Client: The target is a DUF5615 domain-containing protein from Betaproteobacteria, possibly just one domain of it: MKILLDQGLPRTLATLLREIGWDVQHVSERGMSKAQDIAIIALAQKEQRMVVTLDADFHAHLAVSEAIGPSVLRIRMEGQKAEHLAPLIINVLSIAKDEINQGAMITLAKGKVHIKLLPISK

The starting binder is an antibody Fv, with its heavy and light chains each numbered sequentially: VH: EVQLVESGGGLVKPGGSLKLSCTASGFIENVIQMSWVRQTPEKRLEWVAFINIFEDTIYYPDTVKGRFTISRDNAENTLYLQMSSLKSEDTAIYYCARKKLGGRDYWGLGTTLTVSS VL: DIQMTQSPSSLSASLGGRVTITCKASQDVKDLLAWYQHKPGKGPRLLIHYASTLEPGIPSRFSGSGSGRDYSFSISNLEPEDVATYYCLQSDGTHSFGAGTKLELK

Predicted structure:
């Protein structure tokens, strides 16, 4: 699994998720702490990384471009520490493994997981 | 406390095969990875096999790649190491390990493999 | 594979003293660096992970530091139970131990 965490997520989340053996990077480790969503999507497409974000705008970017990737997980919870987020992300990835491999937009909110296969429409 | 118990070690001739087992005495919550680590007679530690809970990441160093296979049976709470084409340099004490998210790990006491003519 | 160069290979030190062990990685390992203690007849014991985070139950006289490729581990106020072999381990995608440092008391 290859994952890119956007600037809204704690950097230490990348450290915790790496314990699983996945290739996890935070945008700050790529010099992209101020990068726009489109640049993050482009990097994730180039490197075949799933994106994890708090930001609602990734859905709109994927819909407009009719992209088939990258897969995006949007977490609709703010102010959460890395040690709380990591188990939630692990659980989502165990549930949605096949959809993520195909290309999916996934939303996690209050213990509920919503999955839409890419491409998505406006 | 939960204990890990390795078994299946012994004396094997070069070119032989052996399967090691590691059973946990109880349930360990939130295990994210499982491993085999060996200590050689020269007192070197080598990480020889790794598998994560998704089984989508499996690692072997070049010294054992193609000869060793890690696998697990969750119903029996057991980790395996299938070894083939054994060489004298595979002689070691083999430990199993399980790691929880966030650092704490559990280790067995080891089982000894001797590869000798 | 990532090579870990651990120094020194052996140490002899006095009770109550302080020792320092270093590990240099062949590339940046992103603080995915642990320190283990190993005694004969026992499994390895994790002391420190993430370069500097002390495991619960480990005495504060053990410490770790460093980043990137260069890492250090120290034991202060040496006690008889500290006689062991110590290893660094990198876990950035692969797993590599240093060659070990055998600690003895004078």
């Amino acid at each position: 699994m290859k994952i890119l965490l956007d600037q809204g997520l704690p950097r230490t989340l990348a450290t915790l998720l790496r314990e699983i053996g996945w290739d996890v990077q935070h945008v700050s480790e790529r010099g992209m702490s101020k990068a726009q969503d489109i640049a993050i999507i482009a990097l994730a497409q180039k490197e075949q990384r799933m994106v994890v974000t708090l930001d609602a705008d990734f859905h709109a970017h994927l819909a407009v471009s009719e992209a088939i990737g990258p897969s995006v997980l949007r977490i609709r919870m703010e102010g959460q520490k890395a040690e709380h987020l990591a188990p939630l992300i692990i659980n989502v990835l165990s549930i949605a493994k096949d959809e993520i491999n195909q290309g999916a937009m996934i939303t996690l909110a209050k213990g509920k997981v919503h999955i839409k296969l890419l491409p998505i429409s406006k | 406390e939960v204990q890990l118990v390795e078994s299946g070690g012994g004396l094997v001739k070069p070119g032989g095969s052996l399967k090691l087992s590691c059973t946990a005495s109880g349930f360990i919550e939130n295990v994210i990875q499982m491993s085999w680590v060996r200590q050689t007679p020269e007192k070197r530690l080598e990480w020889v096999a790794f598998i994560n809970i998704f089984e989508d990441t499996i690692y072997y160093p070049d010294t054992v790649k193609g000869r060793f296979t890690i696998s697990r049976d969750n119903a029996e709470n057991t980790l395996y190491l299938q070894m083939s084409s054994l060489k004298s340099e595979d002689t070691a004490i083999y430990y199993c390990a399980r790691k929880k998210l966030g650092g704490r790990d559990y280790w067995g006491l080891g089982t000894t493999l001797t590869v000798s003519s | 594979d990532i090579q870990m160069t651990q120094s020194p290979s052996s140490l002899s030190a006095s009770l109550g003293g302080r020792v320092t062990i270093t590990c240099k990685a062949s590339q940046d390992v992103k603080d995915l660096l642990a320190w283990y203690q190993h005694k004969p007849g026992k499994g390895p014991r994790l002391l420190i992970h993430y370069a500097s985070t002390l495991e619960p139950g480990i005495p504060s006289r053990f410490s770790g530091s460093g980043s990137g490729r260069d890492y250090s581990f120290s034991i202060s106020n040496l006690e008889p139970e500290d006689v062991a072999t110590y290893y660094c381990l990198q876990s950035d995608g692969t797993h590599s131990f240093g060659a070990g440092t055998k600690l003895e008391l004078k």

Where does it sit?

Consultant: On a largely helical patch. The target offers hydrophobic side chains at Leu16, Ile20, Ala86, Pro87 and Ile90, charged ones at Arg18 and Glu19, and a loop carrying Gly21 and Trp22. Heavy Phe54 and Leu101 cover much of the hydrophobic surface, and heavy Asp56 hydrogen-bonds to target Trp22. Heavy Gln33, heavy Gly102 and light Tyr50 hydrogen-bond to target Glu19, while light Leu32 rests against target Arg18. Every structure and outcome we discuss is computed, not measured.

Client: The first mutant combines heavy Ile32Lys, Phe54Trp, Lys100His and Gly102His. How does it fare?

Consultant: It ranks far lower, so the starting design remains the incumbent. Heavy Ile32 originally lies against target Glu19 and Ile20, and heavy Phe54 against target Ile20, Trp22, Ile90 and Ser94. Heavy Lys100 grazes target Glu19, to which the heavy Gly102 backbone bonds. The mutant cannot be placed reliably, so its contacts are unknown. Added bulk and a charge beside hydrophobic surface may disrupt the fit, but no single change can be blamed.

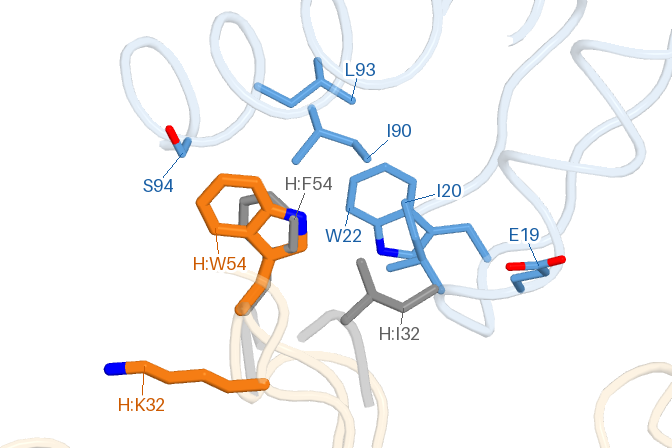
Heavy Phe54Trp and Ile32Lys are overlaid on the earlier pose near target Glu19, Ile20, Trp22 and Ile90, with old side chains gray, new ones orange and target residues blue. In every panel, a dashed line is a polar contact in that particular model; the text counts only contacts that most of the models share.

Client: What about light Asp92Leu, in CDR-L3?

Consultant: That is predicted to stabilize the complex, and it becomes the incumbent. The aspartate has no consistent contact with the target, whereas the leucine just brushes target Arg18. Light Lys30 also comes to rest against that arginine, despite their shared positive charge. The gain may come from nonpolar contact along the arginine's carbon stem, though the leucine's own contact is slight.

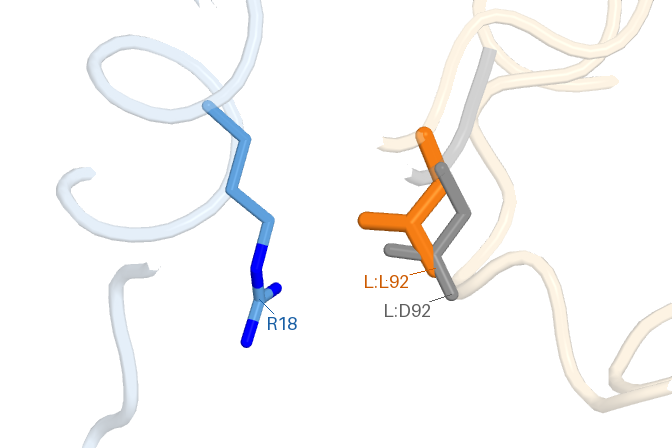
Light Asp92Leu is shown with target Arg18.

Client: And heavy Tyr59Gln, in CDR-H2?

Consultant: The ranking is essentially unchanged, and we keep the tyrosine. It hydrogen-bonds to the backbone of target Gly21, while glutamine makes no lasting contact. That bond seems to add little, perhaps because water can replace it.

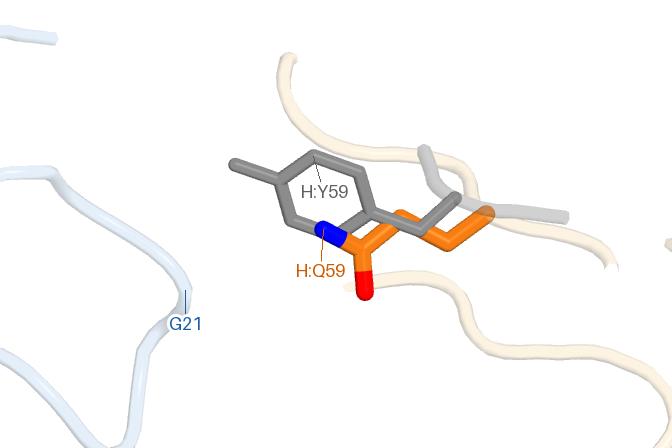
Heavy Tyr59Gln is shown with target Gly21.

Client: What does light Leu32Val do in CDR-L1?

Consultant: The modelled interaction gets weaker, so leucine stays. It lies against target Arg18, and valine loses that contact. Light Lys30 stops packing against the arginine too. Valine is also hydrophobic but a carbon shorter, which suggests that reach matters here.

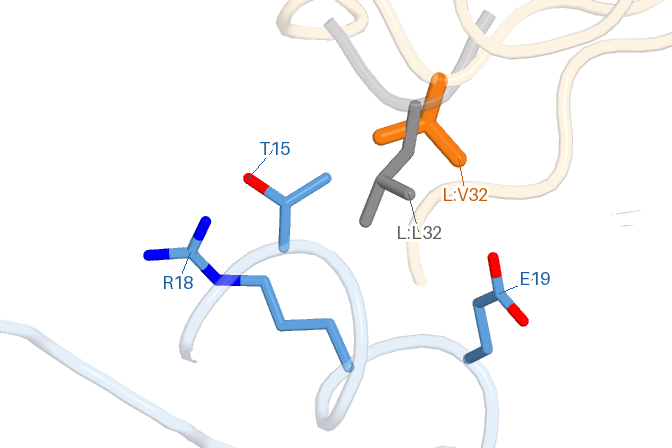
Light Leu32Val is shown with target Thr15, Arg18 and Glu19.

Client: How about heavy Phe50Val, in CDR-H2?

Consultant: It ranks about level with the incumbent and is not carried forward. The phenylalanine ring touches target Gly21, and the smaller valine has no stable contact. This ring apparently contributes little to the interface.

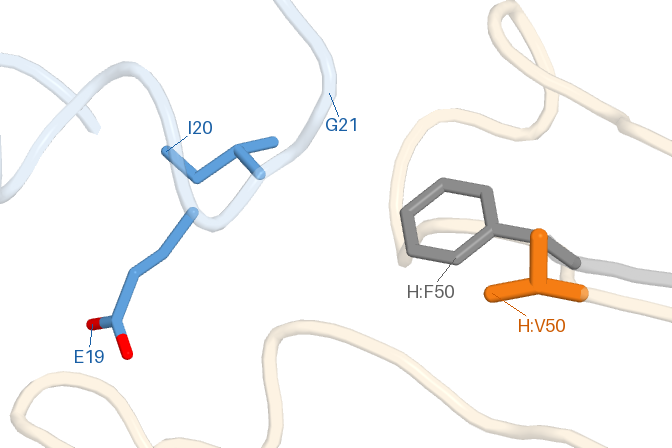
Heavy Phe50Val is shown with target Glu19, Ile20 and Gly21.

Client: And heavy Phe54Leu, in the same loop?

Consultant: This mutant is expected to be a stronger binder and takes over as the incumbent, with light Leu92 retained. Leucine meets the same target residues as phenylalanine: Ile20, Trp22, Ile90 and Ser94. The contacts alone therefore don't explain the gain. A smaller, more flexible hydrophobic side chain may settle into this surface more easily than a flat ring.

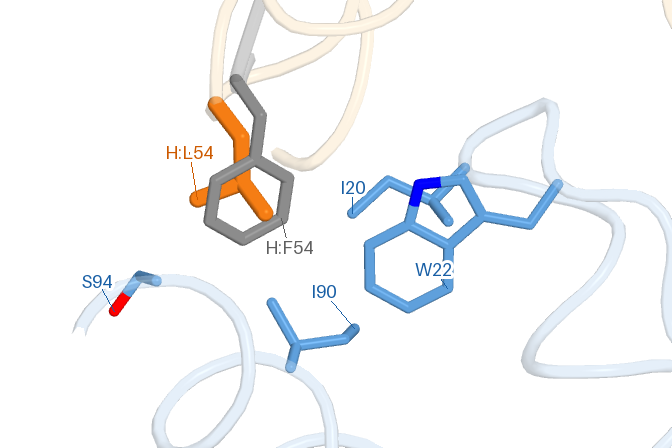
Heavy Phe54Leu is shown with target Ile20, Trp22, Ile90 and Ser94.

Client: Next come heavy Gln33Gly, Thr57Val and Gly102Asn, together with light Tyr50Leu. What happens?

Consultant: The combination ranks higher, and all four changes enter the incumbent. In CDR-H3, heavy Asn102 keeps the backbone hydrogen bond to target Glu19 and adds contact with target Leu16. Heavy Val57 sits against target Gly21, as the threonine does. Heavy Gly33 gives up the glutamine's bond to the target Glu19 backbone. Light Leu50 only skims target Thr15, Leu16 and Glu19, where tyrosine packs closely and bonds to the glutamate.

Their neighbours adjust as well. Heavy Asp56 gains a hydrogen bond to the backbone of target Met1, and light Leu32 reaches target Glu19. Heavy Phe50 and Tyr59 let go of target Gly21, and heavy Leu54 leaves target Ile20, now lying against target Trp22, Leu93 and Ser94. The binder may be reseating in a way that outweighs the lost bonds, but the credit belongs to the set.

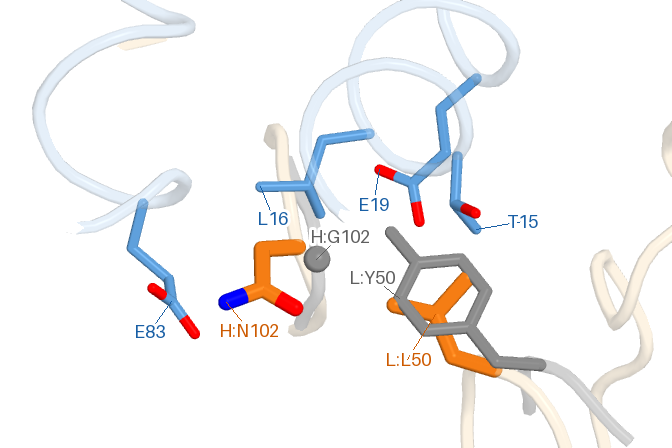
Light Tyr50Leu and heavy Gly102Asn are shown with target Thr15, Leu16, Glu19 and Glu83.

Client: What comes of heavy Glu29Pro, in CDR-H1?

Consultant: The predicted stability hardly moves, and the incumbent stands. Neither residue holds a contact with the target. Elsewhere, heavy Phe50 meets target Ile20 and heavy Tyr59 regains its bond to the target Gly21 backbone, with no net benefit. That agrees with those side chains being minor contributors.

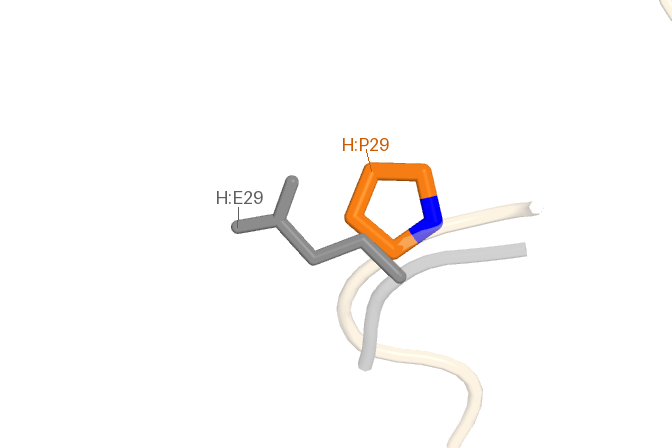
Heavy Glu29Pro is shown, with no target residue close enough to draw.

Client: And light Ser91Asp, in CDR-L3?

Consultant: It is predicted to destabilize the complex, so we keep serine. The serine lightly touches target Arg18. An aspartate might seem a natural partner for arginine, but it forms no salt bridge or other lasting contact. So small a loss of contact hardly explains the result, and there may be a cost to confining a charge without a partner.

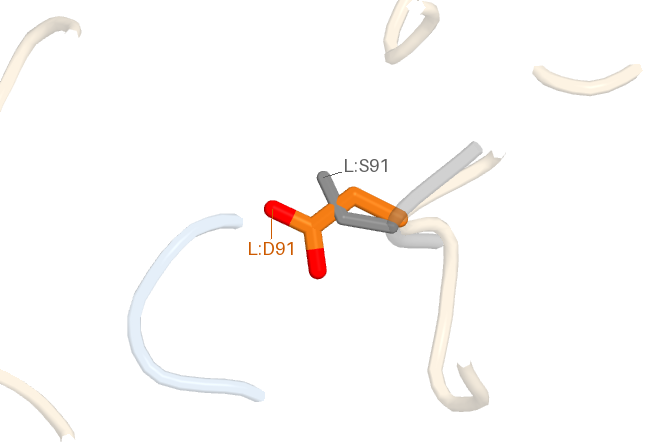
Light Ser91Asp is shown, with no target residue close enough to draw.

Client: What about light Ala51Gly, in CDR-L2?

Consultant: The modelled interaction stays much the same, and alanine is retained. Neither residue engages the target, so removing the methyl group takes nothing from the interface.

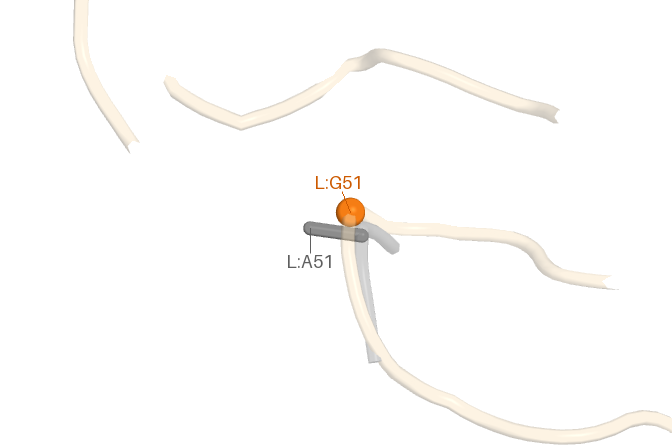
Light Ala51Gly is shown, with no target residue close enough to draw.

Client: And heavy Ile53Val, in CDR-H2?

Consultant: This mutant roughly ties with the incumbent and is set aside. Isoleucine grazes target Ile20, while valine grazes target Ile90. One marginal hydrophobic contact seems as good as the other.

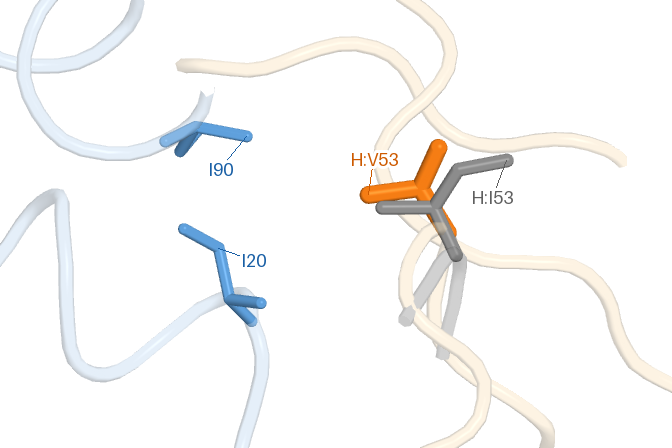
Heavy Ile53Val is shown with target Ile20 and Ile90.

Client: Suppose we combine heavy Ile53Leu, Asp56Glu and Val57Thr with light Leu50Tyr?

Consultant: We get what is expected to be a weaker binder, and none of the changes is kept. Several contacts do grow. Heavy Leu53 packs against target Ile90 instead of grazing Ile20, and light Tyr50 recovers its packing on target Thr15, Leu16 and Glu19, along with its bond to the glutamate. Heavy Thr57 stays on target Gly21, which heavy Tyr59 rejoins.

However, heavy Glu56, while holding target Trp22 and reaching target Lys97, loses the aspartate's bond to the target Met1 backbone. Heavy Leu101 also loses target Ala86. Those losses may outweigh the gains, though the changes cannot be separated. Added contacts do not guarantee a better prediction.

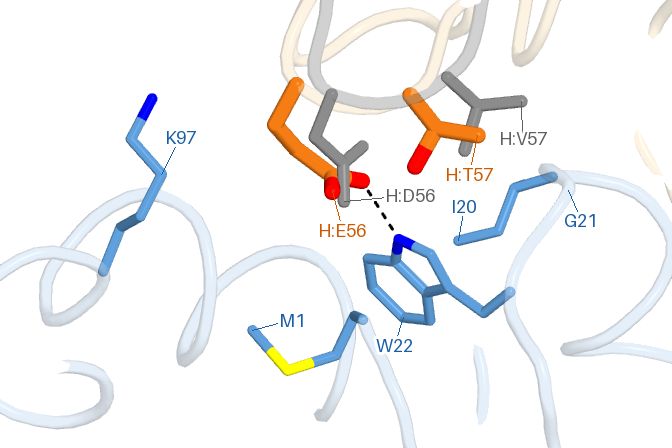
Heavy Asp56Glu and Val57Thr are shown with target Met1, Ile20, Gly21, Trp22 and Lys97.

Client: And heavy Leu54Val, Asp56Phe and Leu101Val, with light Leu50Ile?

Consultant: The modelled interaction gets much weaker, and the incumbent holds. Heavy Val54 touches target Ile20 and Ile90 in place of Trp22, Leu93 and Ser94. Heavy Phe56 cannot make the aspartate's hydrogen bonds to target Met1 and Trp22 and finds no stable contact, although heavy Glu55 takes up a bond to the tryptophan. Heavy Val101 keeps target Pro87 and Ile90 but loses Leu16 and Ala86. Light Ile50 packs more closely on target Thr15 and Leu16, yet heavy Asn102 loses its bond to target Glu19 and heavy Val57 leaves target Gly21. Shortening the leucines while removing a polar anchor plausibly unseats the binder, but each change's share is unknown.

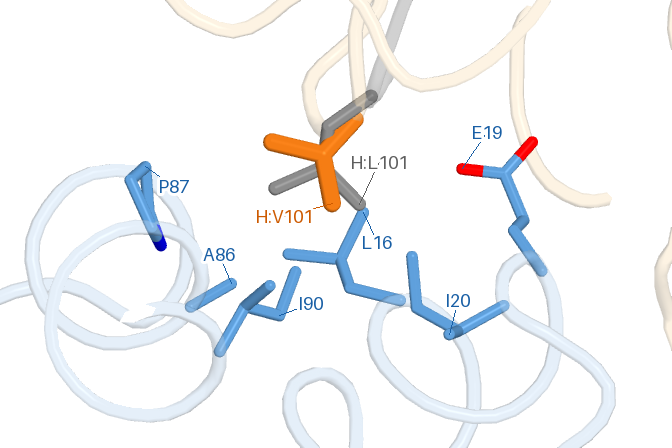
Heavy Leu101Val is shown with target Leu16, Glu19, Ile20, Ala86, Pro87 and Ile90.

Client: What about heavy Val57Leu?

Consultant: It ranks lower, so valine stays. Both side chains lie against target Gly21, so the contacts offer no clear explanation. Glycine lets a partner come close to the backbone, and a compact side chain may fit there better than leucine.

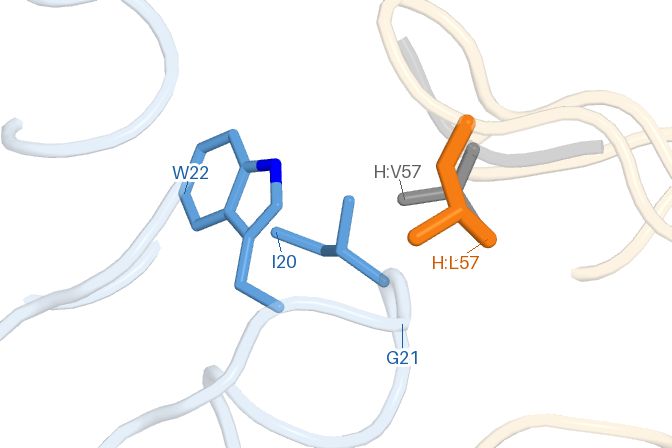
Heavy Val57Leu is shown with target Ile20, Gly21 and Trp22.

Client: Which design comes out best overall?

Consultant: The one carrying heavy Gln33Gly, Phe54Leu, Thr57Val and Gly102Asn with light Tyr50Leu and Asp92Leu. It ranks far higher than the start, and its interface is predicted with confidence.

Its sequence is: VH: EVQLVESGGGLVKPGGSLKLSCTASGFIENVIGMSWVRQTPEKRLEWVAFINILEDVIYYPDTVKGRFTISRDNAENTLYLQMSSLKSEDTAIYYCARKKLNGRDYWGLGTTLTVSS VL: DIQMTQSPSSLSASLGGRVTITCKASQDVKDLLAWYQHKPGKGPRLLIHLASTLEPGIPSRFSGSGSGRDYSFSISNLEPEDVATYYCLQSLGTHSFGAGTKLELK

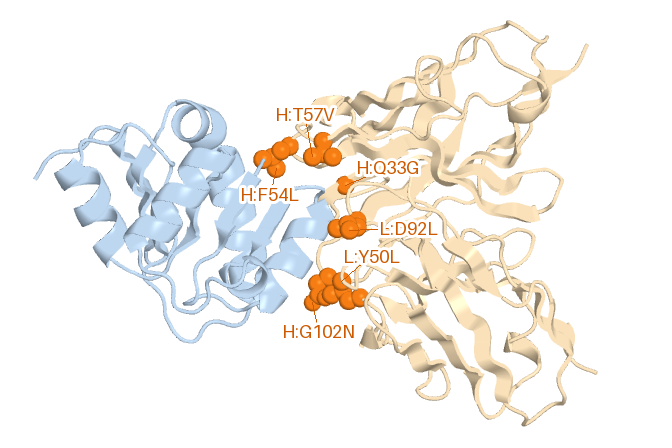
The final complex is shown with the target pale blue, the binder pale orange and the side chains that differ from the start as orange spheres.

Client: So what does this target want from a binder?

Consultant: The predictions favor hydrophobic side chains of the right length, supported by well-placed hydrogen bonds. Single changes support leucine at heavy 54, beside target Trp22, and at light 32 and 92, around target Arg18. They also favor compact valine over leucine at heavy 57, against target Gly21.

The best model also has heavy Leu101 spanning target Leu16, Ala86, Pro87 and Ile90, heavy Asp56 bonding to target Met1 and Trp22, and heavy Asn102 meeting target Leu16 and Glu19. Heavy Ile32 and Asn52 hold target Ile20. These roles are less certain, since none of those positions is changed alone.

The predictions argue against shortening light Leu32 or placing aspartate at light 91, even with an arginine nearby. With less certainty, they discourage valine or tryptophan at heavy 54, valine at heavy 101 and replacing heavy Asp56. Heavy 29, 50, 53 and 59 and light 51 tolerate the single changes tried but gain nothing from them.